Scientist: The target is the chi subunit of bacterial DNA polymerase III, part of the clamp-loader assembly in the replication machinery. Its sequence, then the 92-residue minibinder's:

Target sequence: MTPRVTFYDVPPEGRWPLVVHMAEAALRKGKQLLVHCADPGEARALDAHLWTFRDEAFLPHEIANRAEELVDAEAQLVIVTAEARPIPATVLLQLTPASEAFARGFESVIDVVDHRDPALLAASRERYKVWRDSGVPLEFKKR
Starting binder sequence: SGVDEIIAKLEKIRKKTGSKIFTIMFLKLVNNLVEAKSEEEREKVINYHRKYLIKYFPENKDEIDELVDMVEKYKNDKEALKKLKERVKEEL

Structure prediction before any mutation:
């Protein structure tokens, strides 16, 4: 499958607001979203943030690498800490990079240019270049 | 009153967990019940939030079940639920 790929260029503090934005957009469109966040500590912190970012907001989500771990079998938003697909989501947000092979399983891939240190930034630019050279539909957005 | 009893139990669980997140997740339950438009939706909200609260606070399962059972008695009483919502916000 040929994904549509979108890179978001955000400062480090913009990463979690971007997740909220994408999750709310997916919910409004009736789309399932898979968020790849490889570090379990960061995933737990993001999970807590998604519960607390607005006191009355309800944005149902879970961390789960396997479908049988889900509270809601029809979950629309799942955070994975491995290259796993516990829901049949067509949209991937790789908050941390996943392999190209994993990402190619999705109709839409959202990548995040990672400004948290120079090596992560360089790796983000390399991912962009690889996607560009592959010829997939590719967008770049600054936020 | 029933709302007072619910608030007392909420505060007790909040103190045991030491967690503002518990109260915020409970507020979302109450708010979703206020917003619900059908009996089916209210039942879904109750079941969904019960599972999430227990997932996050498994050591408090029995207390959460009791708390949610108390709220469920008011699932069709929108005035009581709105009052409960405002009281929960005061706990934050």
């Amino acid at each position: 499958m040929t994904p549509r790929v979108t890179f978001y260029d955000v400062p480090p503090e913009g990463r979690w607001p971007l997740v909220v934005h994408m999750a709310e957009a997916a919910l409004r469109k009736g789309k399932q979203l898979l968020v790849h966040c490889a570090d379990p500590g960061e995933a737990r912190a993001l999970d807590a943030h998604l519960w607390t970012f607005r006191d009355e907001a309800f944005l149902p989500h879970e961390i789960a690498n396997r479908a049988e771990e889900l509270v809601d079998a029809e979950a629309q938003l799942v955070i994975v800490t491995a290259e796993a697909r516990p829901i049949p989501a067509t949209v991937l947000l790789q908050l941390t990079p996943a392999s190209e092979a994993f990402a190619r399983g999705f109709e839409s891939v959202i990548d995040v240019v990672d400004h948290r240190d120079p090596a992560l930034l360089a790796a983000s630019r390399e991912r962009y270049k690889v996607w560009r050279d592959s010829g997939v539909p590719l967008e770049f957005k600054k936020r | 009153s029933g709302v007072d009893e619910i608030i007392a139990k909420l505060e007790k669980i909040r103190k045991k967990t030491g967690s503002k997140i518990f109260t915020i997740m409970f507020l979302k339950l109450v708010n979703n019940l206020v917003e619900a438009k059908s009996e089916e939706e209210r039942e879904k909200v109750i079941n969904y939030h019960r599972k999430y609260l227990i997932k996050y606070f498994p050591e408090n399962k029995d207390e959460i079940d009791e708390l949610v059972d108390m709220v469920e008695k008011y699932k069709n009483d929108k005035e009581a639920l709105k009052k409960l919502k405002e009281r929960v916000k005061e706990e934050l």

How does this design sit?

Colleague: One thing first: every structure and ranking here comes from a structure prediction model, and no assay has measured any of this binding. In the model, two binder helices do most of the work. On helix 2, M25 lies against the target's W51, I24 against T52, L27 against D55 and N32 against F58. K28 touches the target's W51 and A57, and its side chain hydrogen-bonds to the backbone of W51, R54, D55 and A57.

On helix 3, Y48 and H49 meet the target's F58, with Y48 also reaching P60 and D72. K51 touches V71. Y52 contacts W51, E62 and V71 and hydrogen-bonds with E62, K55 forms a salt bridge with E62, and Y56 contacts and hydrogen-bonds with D47 and W51. From helix 5, K85 and K89 both form salt bridges with the target's E56.

Scientist: Take a candidate with three changes: K51→E and K55→R on helix 3, and K89→E on helix 5. How does it fare?

Colleague: It ranks lower, so the starting design stays the parent sequence. K51 touches the target's V71, K55 pairs with E62, and K89 pairs with E56. With all three replaced, the model no longer settles on a reliable placement. K89→E sets a negative charge facing the target's negative E56, which may hurt, but the three effects can't be separated.

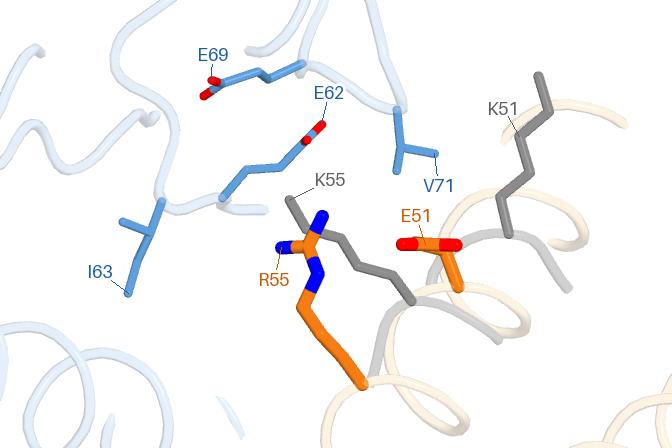
Close-up of K55→R and K51→E near the target's E62, I63, E69 and V71, with old side chains gray, new ones orange and target residues blue. Only one of the repeated predictions is pictured each time, with dashes for its possible hydrogen bonds; the text counts only contacts that most of the models share.

Scientist: Now a single change to the starting design, Y56→I on helix 3.

Colleague: This one is also predicted to weaken binding, and the parent sequence is unchanged. Y56 touches the target's D47 and W51 and hydrogen-bonds with both. I56 gets no dependable pose. Isoleucine's side chain can't hydrogen-bond, so the lost polar contacts are a likely reason.

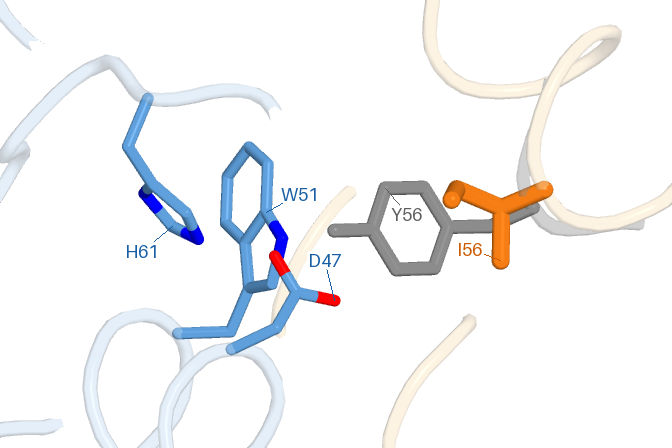
Close-up of Y56→I with the target's D47, W51 and H61.

Scientist: What about Y56→F together with K51→V on the same helix and K85→N on helix 5?

Colleague: That candidate ranks lower and is dropped. In the parent sequence, Y56 bonds with the target's D47 and W51, K51 touches V71, and K85 pairs with E56. None of the replacements can be placed with confidence. F56 keeps the aromatic ring but not the hydroxyl, and N85 has no charge to offer E56. Either loss could matter, and this candidate doesn't say which.

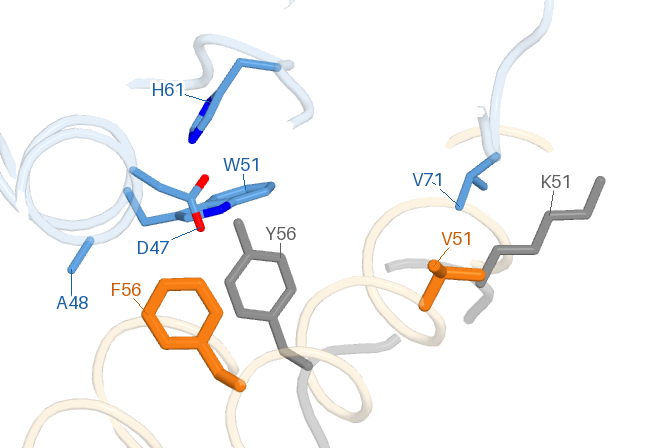
Close-up of Y56→F and K51→V with the target's D47, A48, W51, H61 and V71.

Scientist: And Y56→Q with two helix 2 changes, I24→A and K28→E?

Colleague: Binding is predicted to weaken, so the parent sequence stands. I24 rests against the target's T52, K28 holds four stretches of target backbone, and Y56 contacts D47 and W51. The model gives no trustworthy arrangement for the new trio. K28→E puts a negative charge in a neighborhood that includes the target's D55 and E56, a plausible problem, though the other two changes may share the blame.

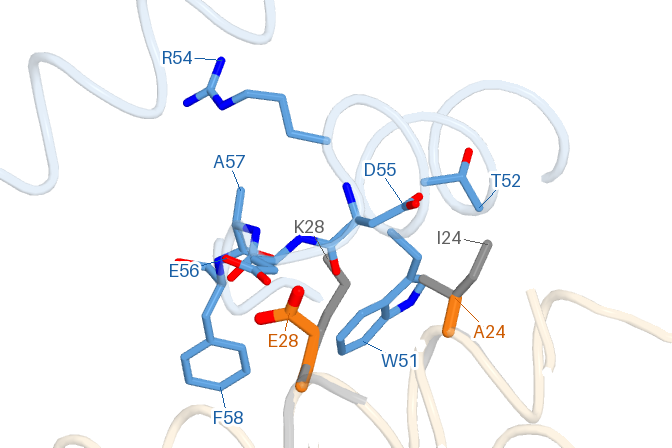
Close-up of K28→E and I24→A, laid onto the parent sequence's pose, with the target's W51, T52, R54, D55, E56, A57 and F58.

Scientist: N32→H, alone, toward the end of helix 2?

Colleague: It ranks about level with the parent sequence, which is kept. N32 lies against the target's F58, and H32 does the same. The neighboring N31 also picks up a contact with the target's E56. With the main contact preserved, little change is unsurprising.

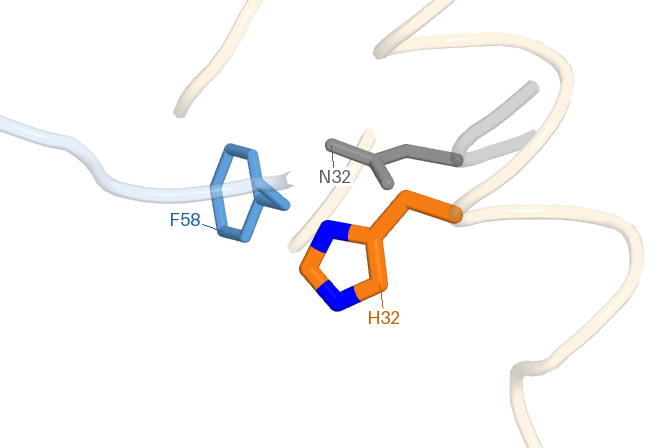
Close-up of N32→H beside the target's F58.

Scientist: Next, I24→R and N32→L on helix 2, with Y52→F on helix 3.

Colleague: The combination ranks lower and isn't carried forward. I24 touches the target's T52, N32 touches F58, and Y52 contacts W51, E62 and V71 while hydrogen-bonding with E62. The changed version has no settled pose. F52 can't make that hydrogen bond, which may contribute, but the three changes arrive together.

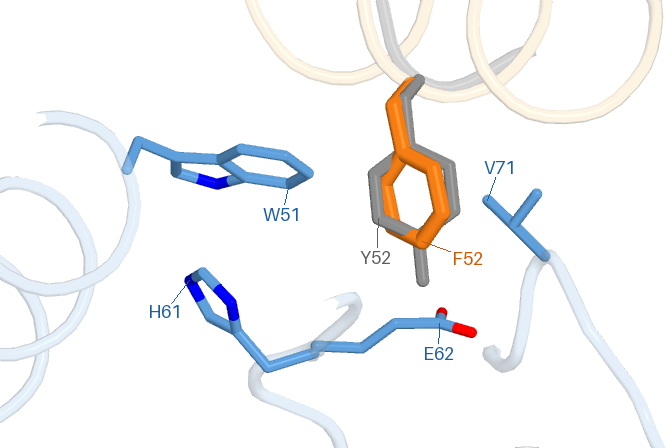
Close-up of Y52→F with the target's W51, H61, E62 and V71.

Scientist: L27→A and K28→R on helix 2, plus K51→M on helix 3?

Colleague: Predicted to weaken binding, so the parent sequence remains. L27 sits against the target's D55, K28 grips the backbone around it, and K51 touches V71. After the changes the model finds no firm placement. Arginine keeps K28's positive charge, so charge alone doesn't explain the drop. Alanine's smaller side chain at 27 is one possible factor.

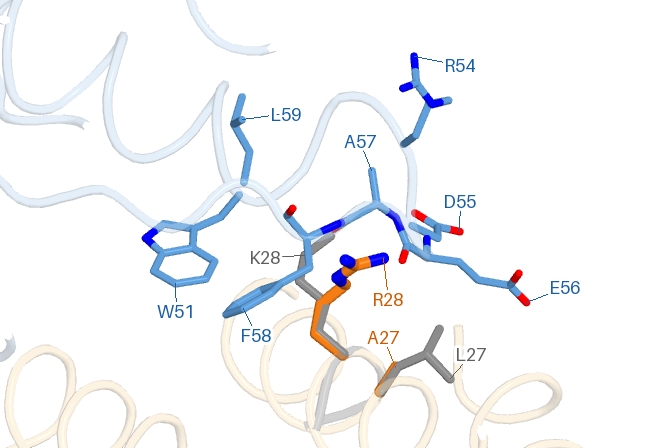
Close-up of K28→R and L27→A, laid onto the parent sequence's pose, with the target's W51, R54, D55, E56, A57, F58 and L59.

Scientist: Then K28→M, N32→D and Y48→E, the last on helix 3.

Colleague: This candidate ranks lower, and none of its changes is kept. K28 bonds to the target's backbone, N32 touches F58, and Y48 contacts F58, P60 and D72. Their replacements have no reliable pose. Methionine can't supply K28's hydrogen bonds, which may be part of the cost, but nothing here isolates it.

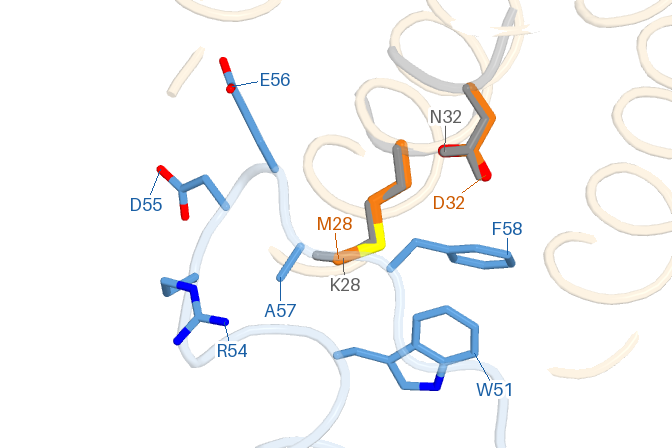
Close-up of K28→M and N32→D, laid onto the parent sequence's pose, with the target's W51, R54, D55, E56, A57 and F58.

Scientist: K28→Y, with I21→L on the same helix and L92→A at the binder's C-terminal end?

Colleague: It too is predicted to weaken binding, leaving the parent sequence in place. I21 only grazes the target's A48 and T52, and L92 has just a marginal contact with D55, while K28 is a major anchor. The new side chains can't be placed confidently. Tyrosine lacks lysine's positive charge and flexible chain, so K28→Y is a reasonable suspect, not a proven one.

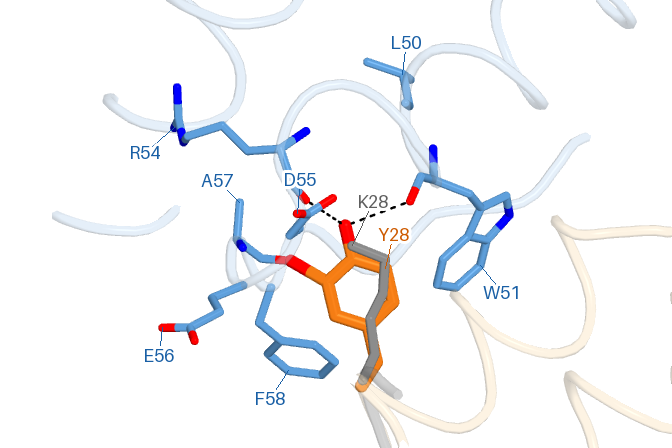
Close-up of K28→Y with the target's W51, R54, D55, E56, A57 and F58, among others.

Scientist: K28→M again, this time with Y48→W and K55→Y on helix 3?

Colleague: The candidate ranks lower and the parent sequence holds. K28 anchors to target backbone, Y48 touches F58, P60 and D72, and K55 pairs with E62. No stable picture emerges once all three change. Methionine again can't replace K28's hydrogen bonds, and tyrosine can't replace K55's salt bridge. The two possible costs remain tangled.

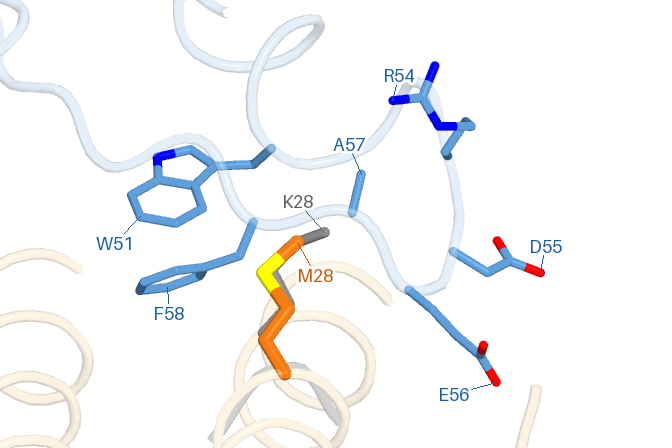
Close-up of K28→M with the target's W51, R54, D55, E56, A57 and F58.

Scientist: Now Y48→E with two loop changes, S38→T and N76→D.

Colleague: It ranks far higher and becomes the new parent sequence, carrying all three changes. Positions 38 and 76 have no steady target contact before or after. Y48 touches the target's F58, P60 and D72; E48 keeps F58 but sits near D72, which is also negative. Elsewhere I21 gains T52, K28 gains F58 and N31 gains E56, while N32 loses F58.

These contacts don't clearly explain so large a gain. The credit belongs to the set, since no candidate separates the three.

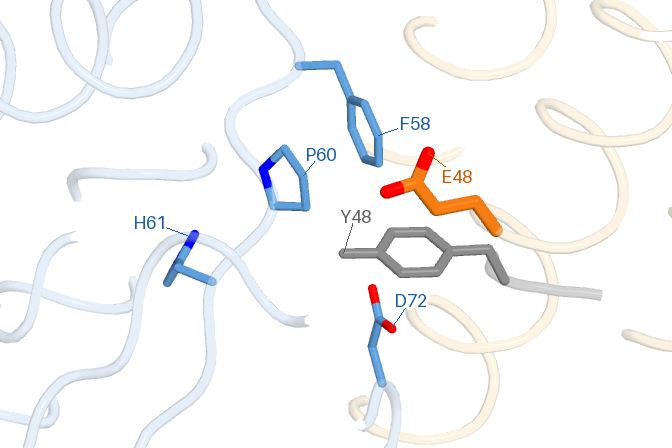
Close-up of Y48→E with the target's F58, P60, H61 and D72.

Scientist: On that new parent sequence, Y56→K alone?

Colleague: This is predicted to strengthen binding greatly, and K56 joins the parent sequence. Y56 by now only rests against the target's W51. K56 keeps that contact and adds a salt bridge with D47, so opposite charges meeting is the likely benefit.

Around it, I21 gains the target's A48, and K55 gains a side-chain hydrogen bond to the backbone of E69. Y52 trades its hydrogen bond with E62 for one with D72.

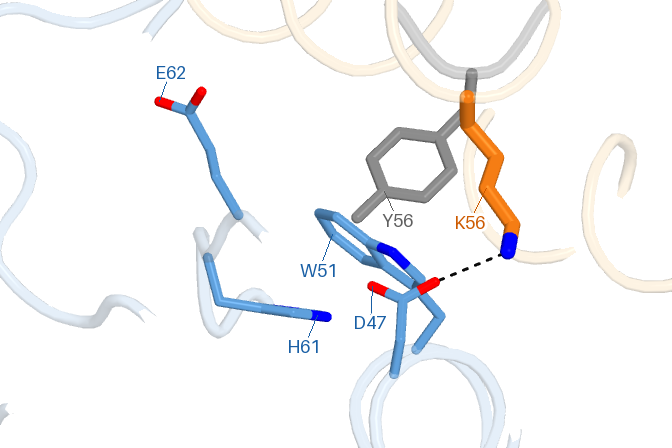
Close-up of Y56→K with the target's D47, W51, H61 and E62.

Scientist: And K55→Y on its own in this background?

Colleague: No real difference in rank, so the parent sequence keeps K55. K55 touches the target's E62 and V71, pairs with E62 and hydrogen-bonds to the backbone of E69. Y55 keeps both touches and bonds to the backbone of I63 instead, though nearby Y52 loses H61. The retained packing and new hydrogen bond may offset the missing salt bridge.

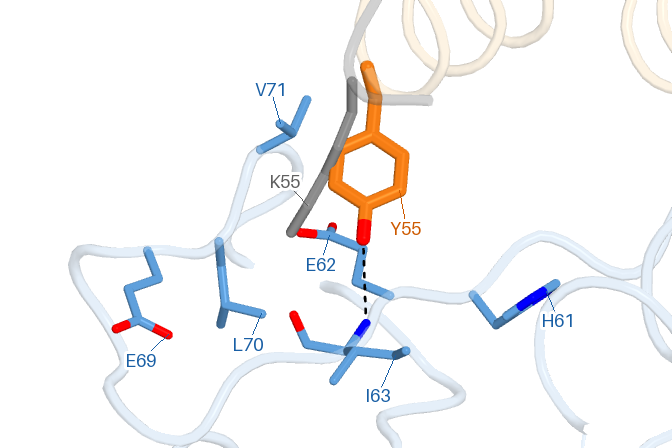
Close-up of K55→Y with the target's H61, E62, I63, E69, L70 and V71.

Scientist: M25→R, alone, on helix 2?

Colleague: It ranks far lower and is rejected. M25 lies against the target's W51; with R25 the model loses any confident pose. Swapping a nonpolar side chain for a charged one against that tryptophan is the probable trouble.

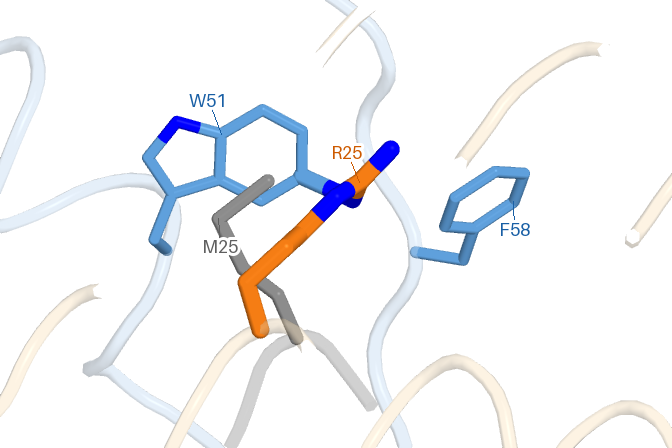
Close-up of M25→R with the target's W51 and F58.

Scientist: K28→I, with nothing else changed?

Colleague: Binding is predicted to weaken greatly, so K28 stays. I28 still touches the target's W51 and F58, but it loses A57 and all four hydrogen bonds to the backbone of W51, R54, D55 and A57. Isoleucine can't form them, and that is the most likely cause. I24 and L27 also lose D55, and new contacts from E48, Y52 and K55 don't make up for it.

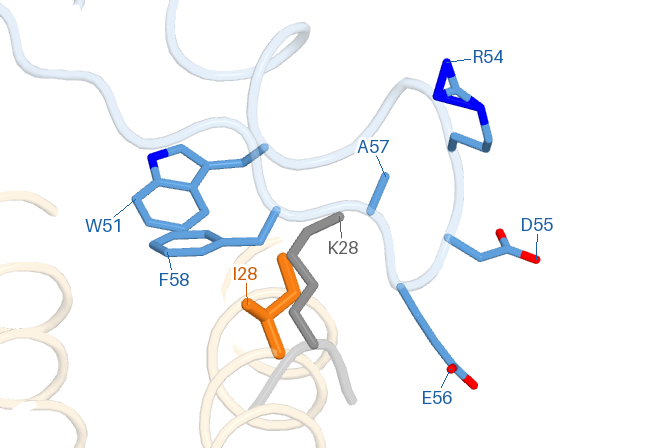
Close-up of K28→I with the target's W51, R54, D55, E56, A57 and F58.

Scientist: A80→F on helix 5?

Colleague: It ranks about the same, and the parent sequence is retained. Neither A80 nor F80 has a steady contact with the target, which fits the lack of effect.

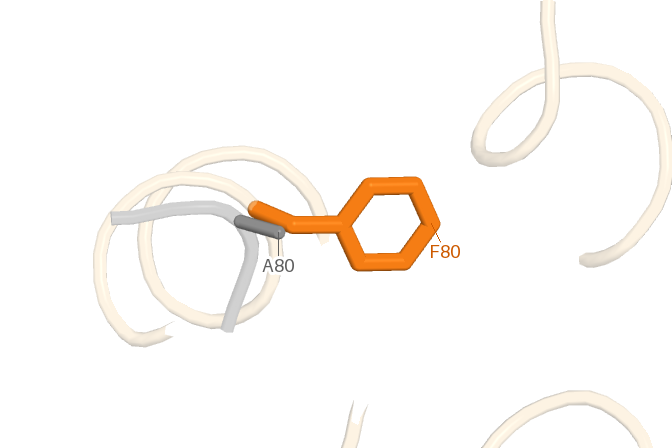
Close-up of A80→F, with no target residue close enough to be drawn.

Scientist: And M25→V, alone?

Colleague: It ranks far lower, so M25 is kept. V25 still touches the target's W51 and even adds F58, but the whole pose shifts. I21 loses A48, and I24 loses T52 and D55, while N32 gains E56 and Y52 gains F58. The contact list alone doesn't explain the size of the drop; valine's shorter side chain may fill the space by W51 less well.

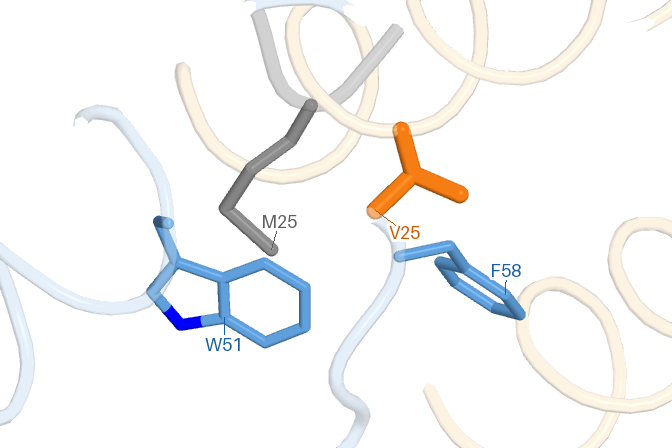
Close-up of M25→V with the target's W51 and F58.

Scientist: Which sequence stands as the overall best?

Colleague: The one carrying S38→T, Y48→E, N76→D and Y56→K. It ranks far higher than the starting design, and the model places it with confidence.

Final binder sequence: SGVDEIIAKLEKIRKKTGSKIFTIMFLKLVNNLVEAKTEEEREKVINEHRKYLIKKFPENKDEIDELVDMVEKYKDDKEALKKLKERVKEEL

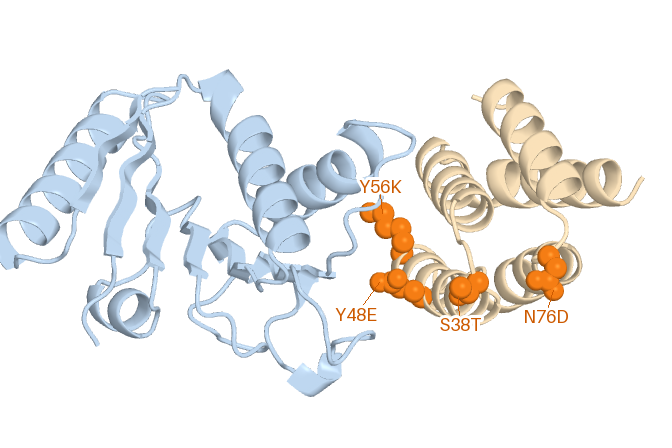
The whole final complex, with the target pale blue, the binder pale orange and the side chains that differ from the start shown as orange spheres.

Scientist: So what does this target want from a binder?

Colleague: The predictions favor a lysine at 28 most clearly. It holds the target's backbone from W51 to A57, and isoleucine alone there is very costly. Candidates with E, R, M or Y at 28 all rank lower too, but always alongside other changes.

At 25, they favor a long, nonpolar side chain against the target's W51: both arginine and valine alone do badly. Around it, I21, I24 and L27 line the target's A48, T52 and D55, and seem best left nonpolar, though they are only changed in groups.

Position 56 favors lysine, which reaches the target's D47 while touching W51. Isoleucine alone ranks lower there, and F and Q do so in mixed company.

The target's acidic residues suit positive partners: K55 meets E62, and K85 and K89 meet E56. Still, tyrosine does equally well at 55 in the improved background, and 85 and 89 are never tested alone. Y52 is worth keeping for its broad contacts and its hydrogen bond with D72, with the same caution.

E48 is a puzzle. It sits near the like-charged D72, yet belongs to a set that ranks far higher, so it isn't a rule to copy. What to avoid is clearer: losing K28's backbone hydrogen bonds, or putting a charge or a short side chain at 25.